# Review of a minibinder against co-chaperonin GroES

Target, co-chaperonin GroES: MSDQATTLKIKPLGDRILVKREEEASTARGGIILPDTAKKKQDRAEVLALGTGKKDDKGQQLPFEVQVGNIVLIDKYSGQELTVEGEEYVIVQMSEVIAVLQ

Starting minibinder: SLYAELRALEAEHRYLNGRVIMAMFAGDEVEVRRLRAEFHAVGRQMHAVDDLIAAQEARENLHNQ

Modelled complex:
């Protein structure tokens, strides 16, 4: 199954979103991290799921500023990393998204 | 060394990550906020060490040219 977002049992709550960082597998897959490659970590991630949302002062649902499929920038040390069935995901708050790409 | 400092910070960051996730699953939002503050503080320290490592390596690469 190539679309793991629809089969995941992770549902973000509130203004959290579920993302998956772009893979740097060739360097990390070798198990050896060279100093130069370790410093060029990509902070790009794909949005896989949106949370349940937040409400404004009037009880109205605030819309998310991103959509599933968007590529976003997040800080490499932000968010909560979670492994499910061997795949790594990150839960971030909407406010922790630096930018939406494309 | 800076690399040893980064490894220690990475271990603390990973530990805090697990603590935050456990608090989230427990529904303990007060603990989530507290632990995330610690998590982010360690993240800021890691950024600072990353910058020092980058500067050190830049000097070493220039010297080796």
């Amino acid at each position: 199954m190539s679309d793991q977002a629809t089969t995941l049992k992770i549902k973000p709550l509130g203004d959290r979103i579920l993302v998956k960082r772009e893979e740097e597998a060739s360097t990390a897959r070798g198990g050896i991290i060279l100093p130069d490659t370790a410093k060029k970590k990509q902070d790009r991630a794909e949005v896989l799921a949106l949370g349940t949302g937040k409400k404004d002062d009037k009880g109205q649902q605030l819309p998310f500023e991103v959509q599933v499929g968007n590529i976003v920038l997040i800080d490499k040390y932000s968010g909560q990393e979670l492994t499910v069935e061997g795949e790594e995901y990150v839960i971030v708050q909407m406010s922790e998204v630096i930018a939406v790409l494309q | 060394s800076l690399y040893a400092e980064l490894r220690a910070l990475e271990a603390e960051h990973r530990y805090l990550n697990g603590r935050v996730i456990m608090a989230m699953f427990a529904g303990d939002e007060v603990e989530v906020r507290r632990l995330r503050a610690e998590f982010h503080a360690v993240g800021r320290q890691m950024h600072a060490v990353d910058d020092l490592i980058a500067a050190q390596e830049a000097r070493e690469n220039l010297h080796n040219q």

Nothing here was measured: all structures and changes in binding are computed predictions.

## 1. R36K

Swapping R36K, in the binder's second helix, was predicted to strengthen binding. Like arginine, lysine hydrogen-bonded to target Q93 and formed a salt bridge with target E96, while binder N17 stopped resting against target E81. The positive charge still suited its acidic partner, but the contacts did not explain the gain. This candidate became the running best.

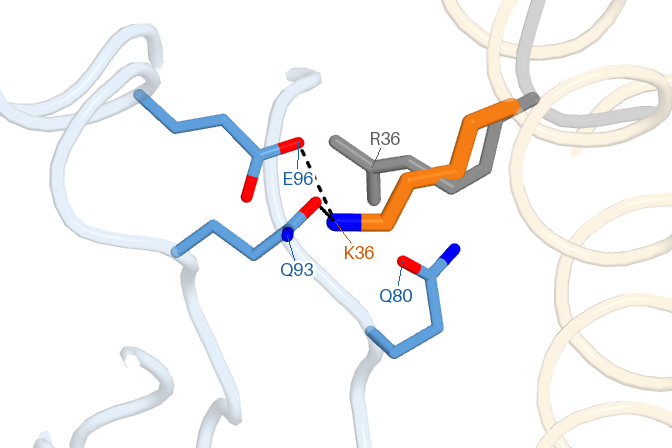
R36K beside target Q80, Q93 and E96, with the old side chain gray, the new one orange and target residues blue. Here and below, any dashes link polar atoms that lie close in one sampled model; a bond that most other predictions lack is treated as absent in the text.

## 2. N17I and E29I

Computed binding fell sharply with N17I in the first helix and E29I in the second. Binder N17 had hydrogen-bonded to target Q80 and the backbone of E81, and binder E29 had paired with target R16. Isoleucine's side chain can do neither job. No reliable complex emerged, and the effects of the swaps could not be separated.

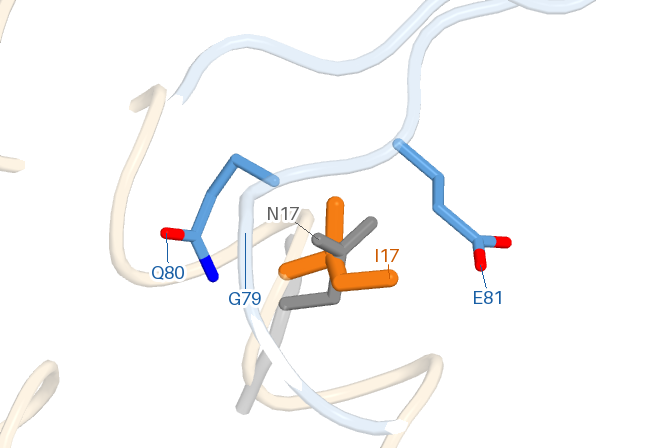
N17I near target G79, Q80 and E81, with the candidate overlaid on the earlier pose.

## 3. M24E

M24E was predicted to weaken binding greatly. The first-helix methionine had lain against target R16, and with glutamate the binder could not be placed with confidence. An acid beside arginine looks attractive, but binder E29 already supplied one, and the nonpolar contact may have mattered more.

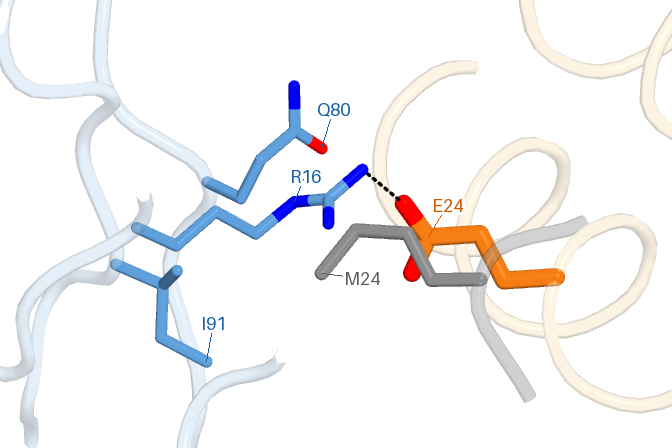
M24E with target R16, Q80 and I91.

## 4. M46W

With M46W in the second helix, computed binding dropped steeply. Tryptophan leaned on target Y77 as methionine had, but binder D50, a turn away, lost its salt bridge to target K76 and all contact with Y77. The bulky ring probably disturbed that neighbouring arrangement.

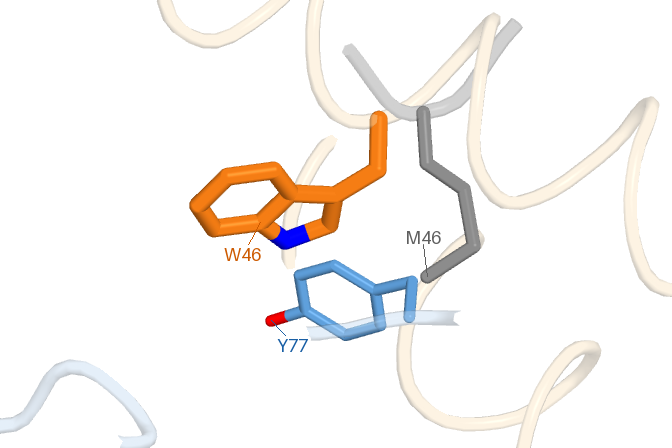
M46W next to target Y77.

## 5. D50M

D50M was predicted to weaken binding severely. The second-helix aspartate had formed a salt bridge with target K76 and nestled against target Y77, hydrogen-bonding to it. Methionine gave no dependable binding mode, plausibly because a longer, uncharged side chain could not replace those polar links.

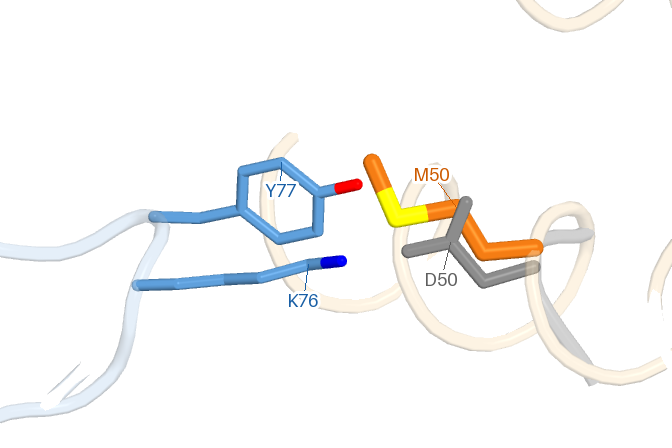
D50M near target K76 and Y77, with the candidate superimposed on the earlier pose.

## 6. E29W

Computed binding went far down with E29W. Tryptophan only grazed target R16, where glutamate had made a salt bridge, and binder M24 lost its hold on that arginine too. Aromatic rings can stack with arginine, but this site seemed to prefer an opposite charge.

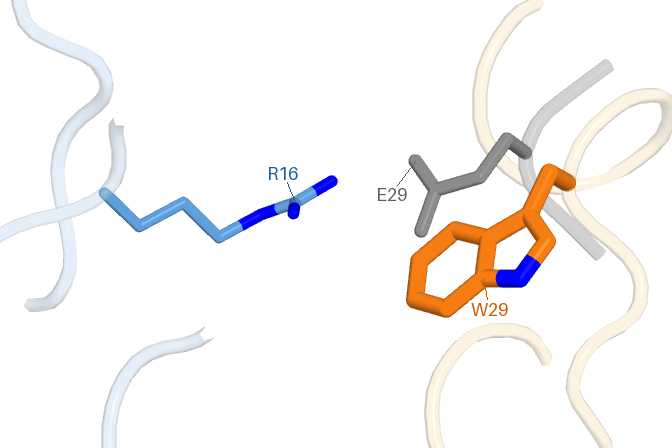
E29W beside target R16.

## 7. L6K

L6K, early in the first helix, raised computed binding. Leucine had scarcely reached target Y77, whereas lysine hydrogen-bonded to it. The longer side chain and its terminal amine probably turned a marginal contact into a useful one. The swap joined R36K in the running best.

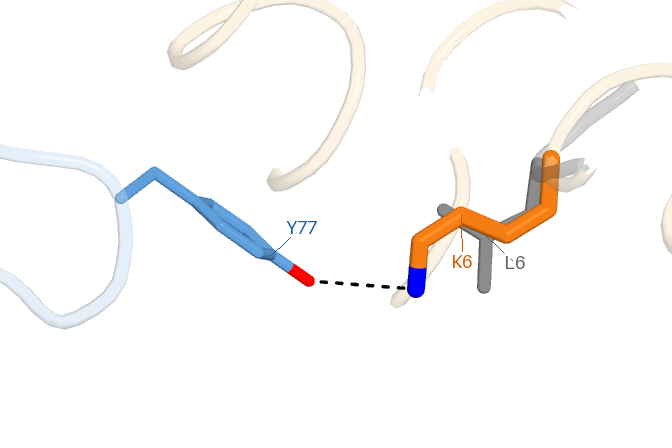
L6K with target Y77.

## 8. M24E and H47S

Together, M24E and H47S were predicted to weaken binding markedly. Binder E24 traded methionine's nonpolar contact for a salt bridge with target R16, but binder E29 lost its own, so the pairing merely moved. In the second helix, H47 had hydrogen-bonded to target D75 and fitted against D75, K76 and Y77; the small serine only brushed Y77. Since M24E had already fared badly alone, the cost of H47S remained unknown.

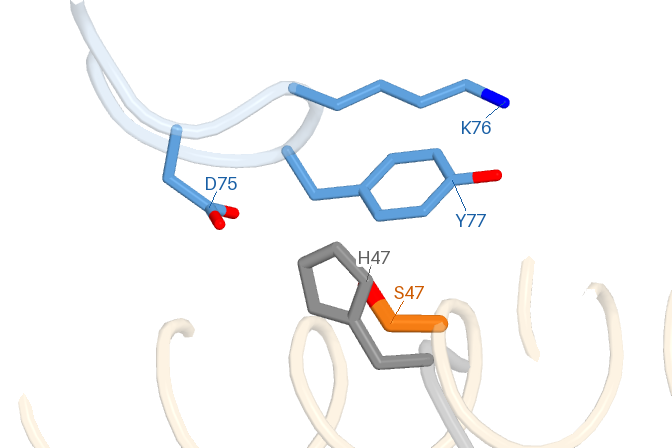
H47S with target D75, K76 and Y77.

## 9. E38M

E38M left computed binding essentially unchanged. Neither glutamate nor methionine made lasting contact with the target from this second-helix position, which probably explained why removing a charge mattered so little. The running best stayed as it was.

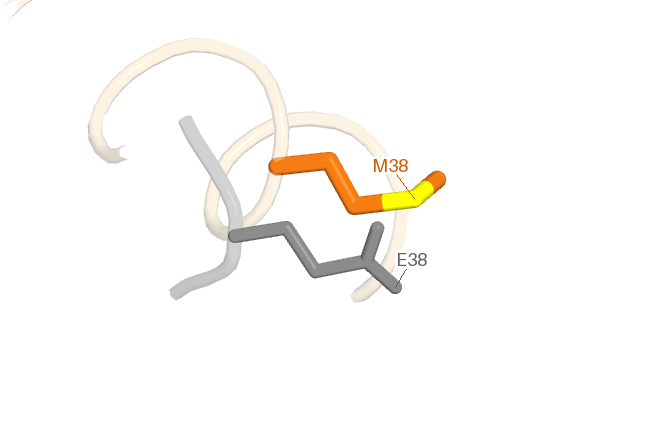
E38M, with no target residue near enough to be drawn.

## 10. D50W

D50W sent computed binding sharply down, and no trustworthy complex was obtained. Tryptophan could not reproduce aspartate's charge pairing with target K76, and its size may also have hindered the fit beside target Y77.

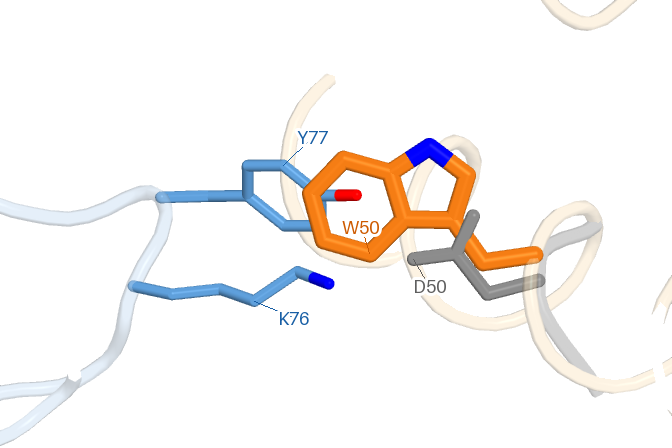
D50W near target K76 and Y77, with the candidate placed on the earlier pose.

## 11. H47Y

H47Y was predicted to weaken binding. Tyrosine kept histidine's hydrogen bond to target D75 and its fit against D75, K76 and Y77. It also reached target K41 and hydrogen-bonded to the backbones of K41 and K76, while binder H40 gained contact with target S78. However, binder D50 lost its salt bridge to K76, which may have outweighed these additions.

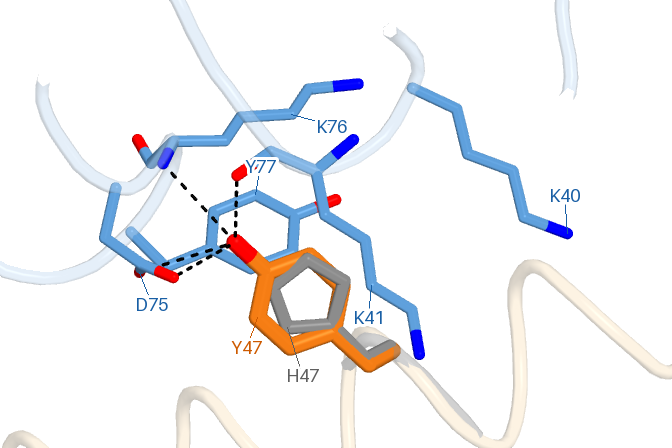
H47Y among target K40, K41, D75, K76 and Y77, with the old binder overlaid on the new pose.

## 12. D50Y

A large fall in computed binding followed D50Y, and the binder's placement became uncertain. Tyrosine's hydroxyl can hydrogen-bond, but it sits on a large, neutral ring. That seemed a poor substitute for a compact acid serving target K76 and Y77.

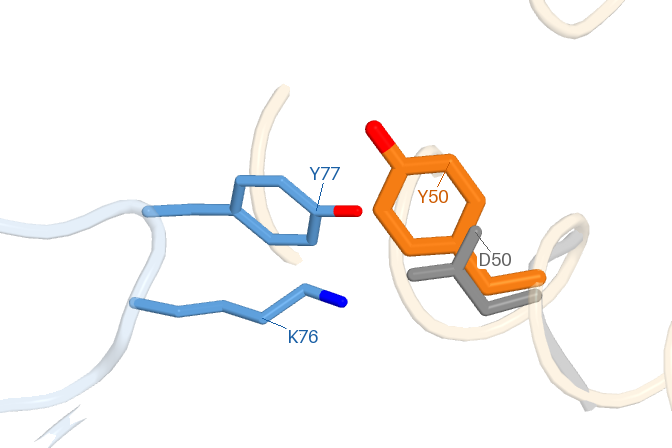
D50Y near target K76 and Y77, with the candidate aligned to the earlier pose.

## 13. K6A and N17S

Combining K6A and N17S was predicted to weaken binding substantially. Alanine gave up lysine's hydrogen bond to target Y77. The binder adopted a different pose, in which S17 hydrogen-bonded to the backbone of target I98, replacing asparagine's links to Q80 and E81. Either shortened side chain, or the pair, could have unsettled the original arrangement.

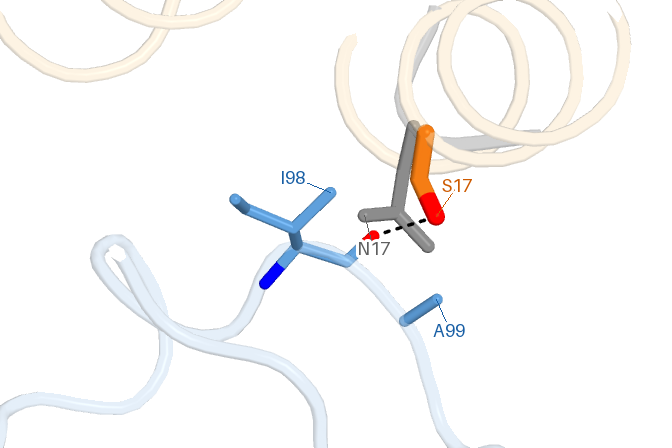
N17S near target I98 and A99, with the old binder superimposed on the new pose.

## 14. N17I

On its own, N17I lowered computed binding drastically and left no credible pose. This swap was therefore sufficient for a large loss without E29I. Asparagine's amide can both donate and accept hydrogen bonds, which probably suited target Q80 and the E81 backbone far better than a branched hydrocarbon.

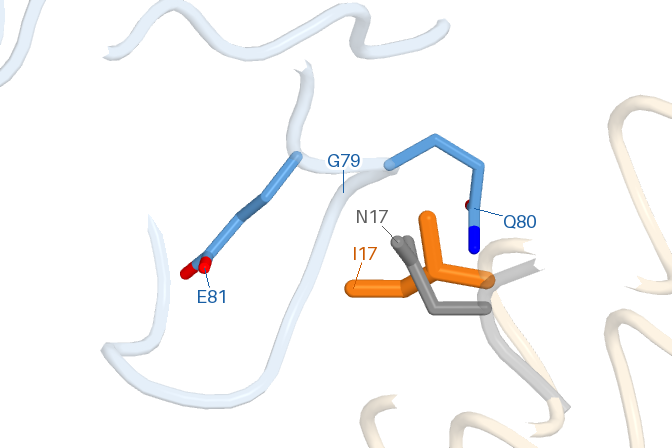
N17I beside target G79, Q80 and E81, with the candidate overlaid on the earlier pose.

## 15. I21V and E38M

Computed binding went up when I21V was paired with E38M. In the first helix, valine sat against target Q80 and L82 just as isoleucine had, and binder M38 still made no persistent target contact. E38M alone had been neutral, which pointed to I21V, although that swap was never tried singly. The smaller side chain may have fitted more comfortably, but the contacts showed no reason for the gain. Both swaps entered the running best.

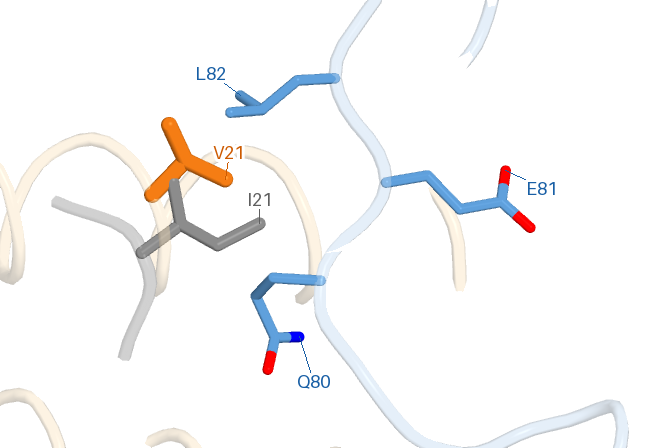
I21V against target Q80, E81 and L82.

## 16. D50F

D50F was predicted to weaken binding considerably. Phenylalanine lay against target K39 and Y77 but gave up the salt bridge to K76 and the hydrogen bond to Y77. Binder K6 also lost its bond to Y77, and binder H47 its close fit against target D75. These changes suggested a disrupted polar network, which new contact between binder H40 and target S78 did not make up for.

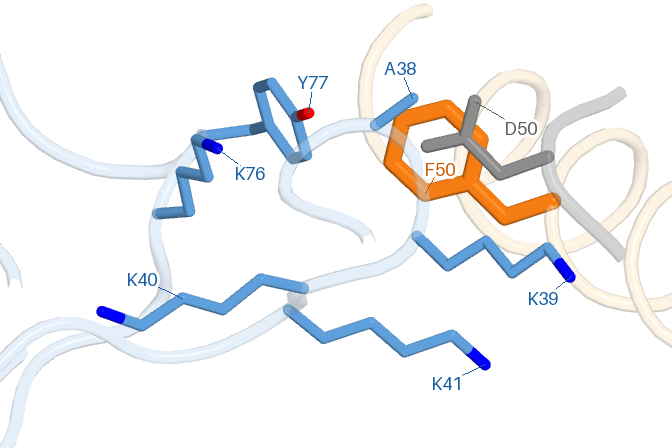
D50F with target A38, K39, K40, K41, K76 and Y77.

## 17. F39M

With F39M in the second helix, computed binding declined steeply. Phenylalanine had covered target S78, G79 and Q80, while methionine barely reached G79 and Q80. Binder K36 gained contact with Q80, but binder H47 and D51 lost theirs with target K41. Glycine leaves the backbone exposed, and a flat ring probably covered this stretch better than a flexible chain.

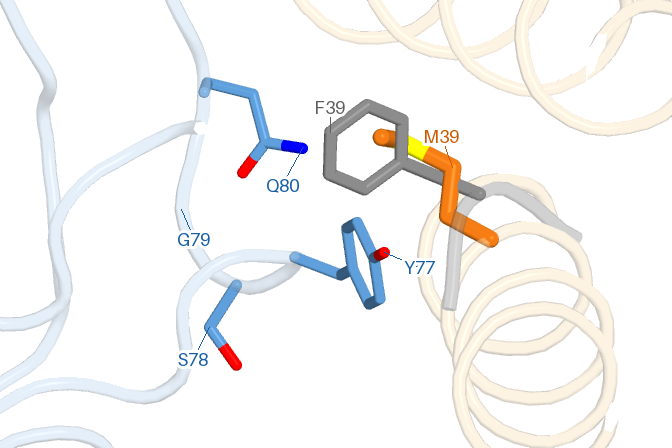
F39M over target Y77, S78, G79 and Q80.

## 18. F39R

F39R was likewise predicted to weaken binding greatly, with no convincing complex. Arginine replaced the ring lying over target S78, G79 and Q80 with a flexible, charged side chain. The result again suggested a need for broad, flat, nonpolar cover.

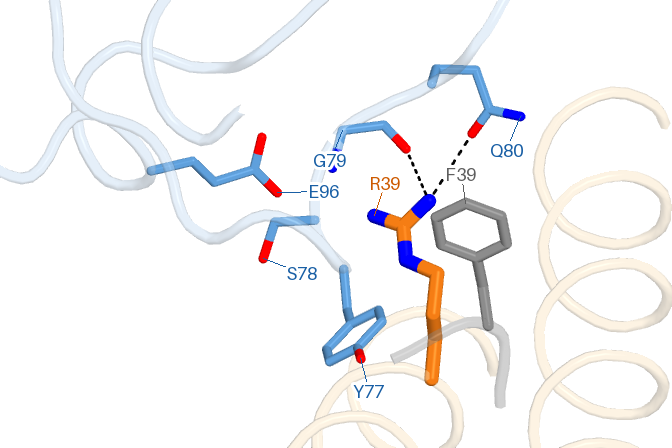
F39R near target Y77, S78, G79, Q80 and E96.

## The final design and what the target wants

The best design overall came from candidate 15 and carried L6K, I21V, R36K and E38M. It was predicted to bind far more strongly than the start, with a confidently modelled interface.

Final sequence: SLYAEKRALEAEHRYLNGRVVMAMFAGDEVEVRRLKAMFHAVGRQMHAVDDLIAAQEARENLHNQ

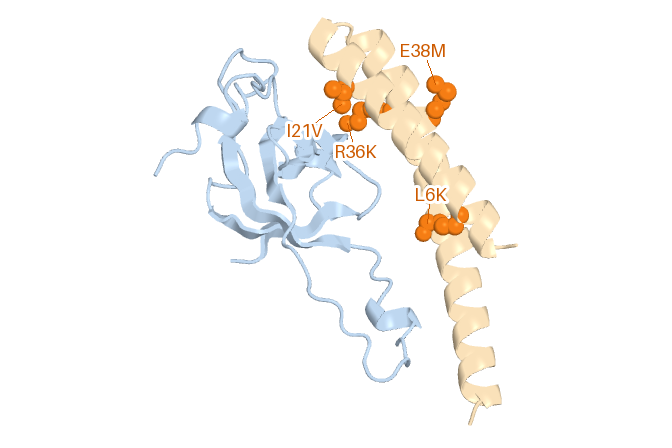
The whole final complex, with the target pale blue, the binder pale orange and side chains that differ from the start as orange spheres.

The predictions favored a binder whose helices held the target's stretch from D75 to L82. Around target K76 and Y77, they favored a compact acid at binder position 50, lysine at 6, methionine over tryptophan at 46, and histidine over tyrosine at 47, where it bonded to target D75. Further along, they favored an aromatic ring at binder 39 over target S78 to Q80, asparagine at 17 for target Q80 and E81, and probably valine at 21 against target L82.

At target R16, the preferred arrangement was nonpolar M24 with acidic E29 on the binder; at target Q93 and E96, it was lysine at binder 36. Binder H13, V20, F25, H40, D51 and E57 also touched the target but were never varied, while position 38 tolerated either glutamate or methionine.

The predictions argued against replacing the polar side chains at binder 17, 29 and 50 with hydrophobic ones, adding an acid at 24, or removing the ring at 39. They also disfavored extra bulk at 46 or 47, which came with the loss of the salt bridge between binder D50 and target K76.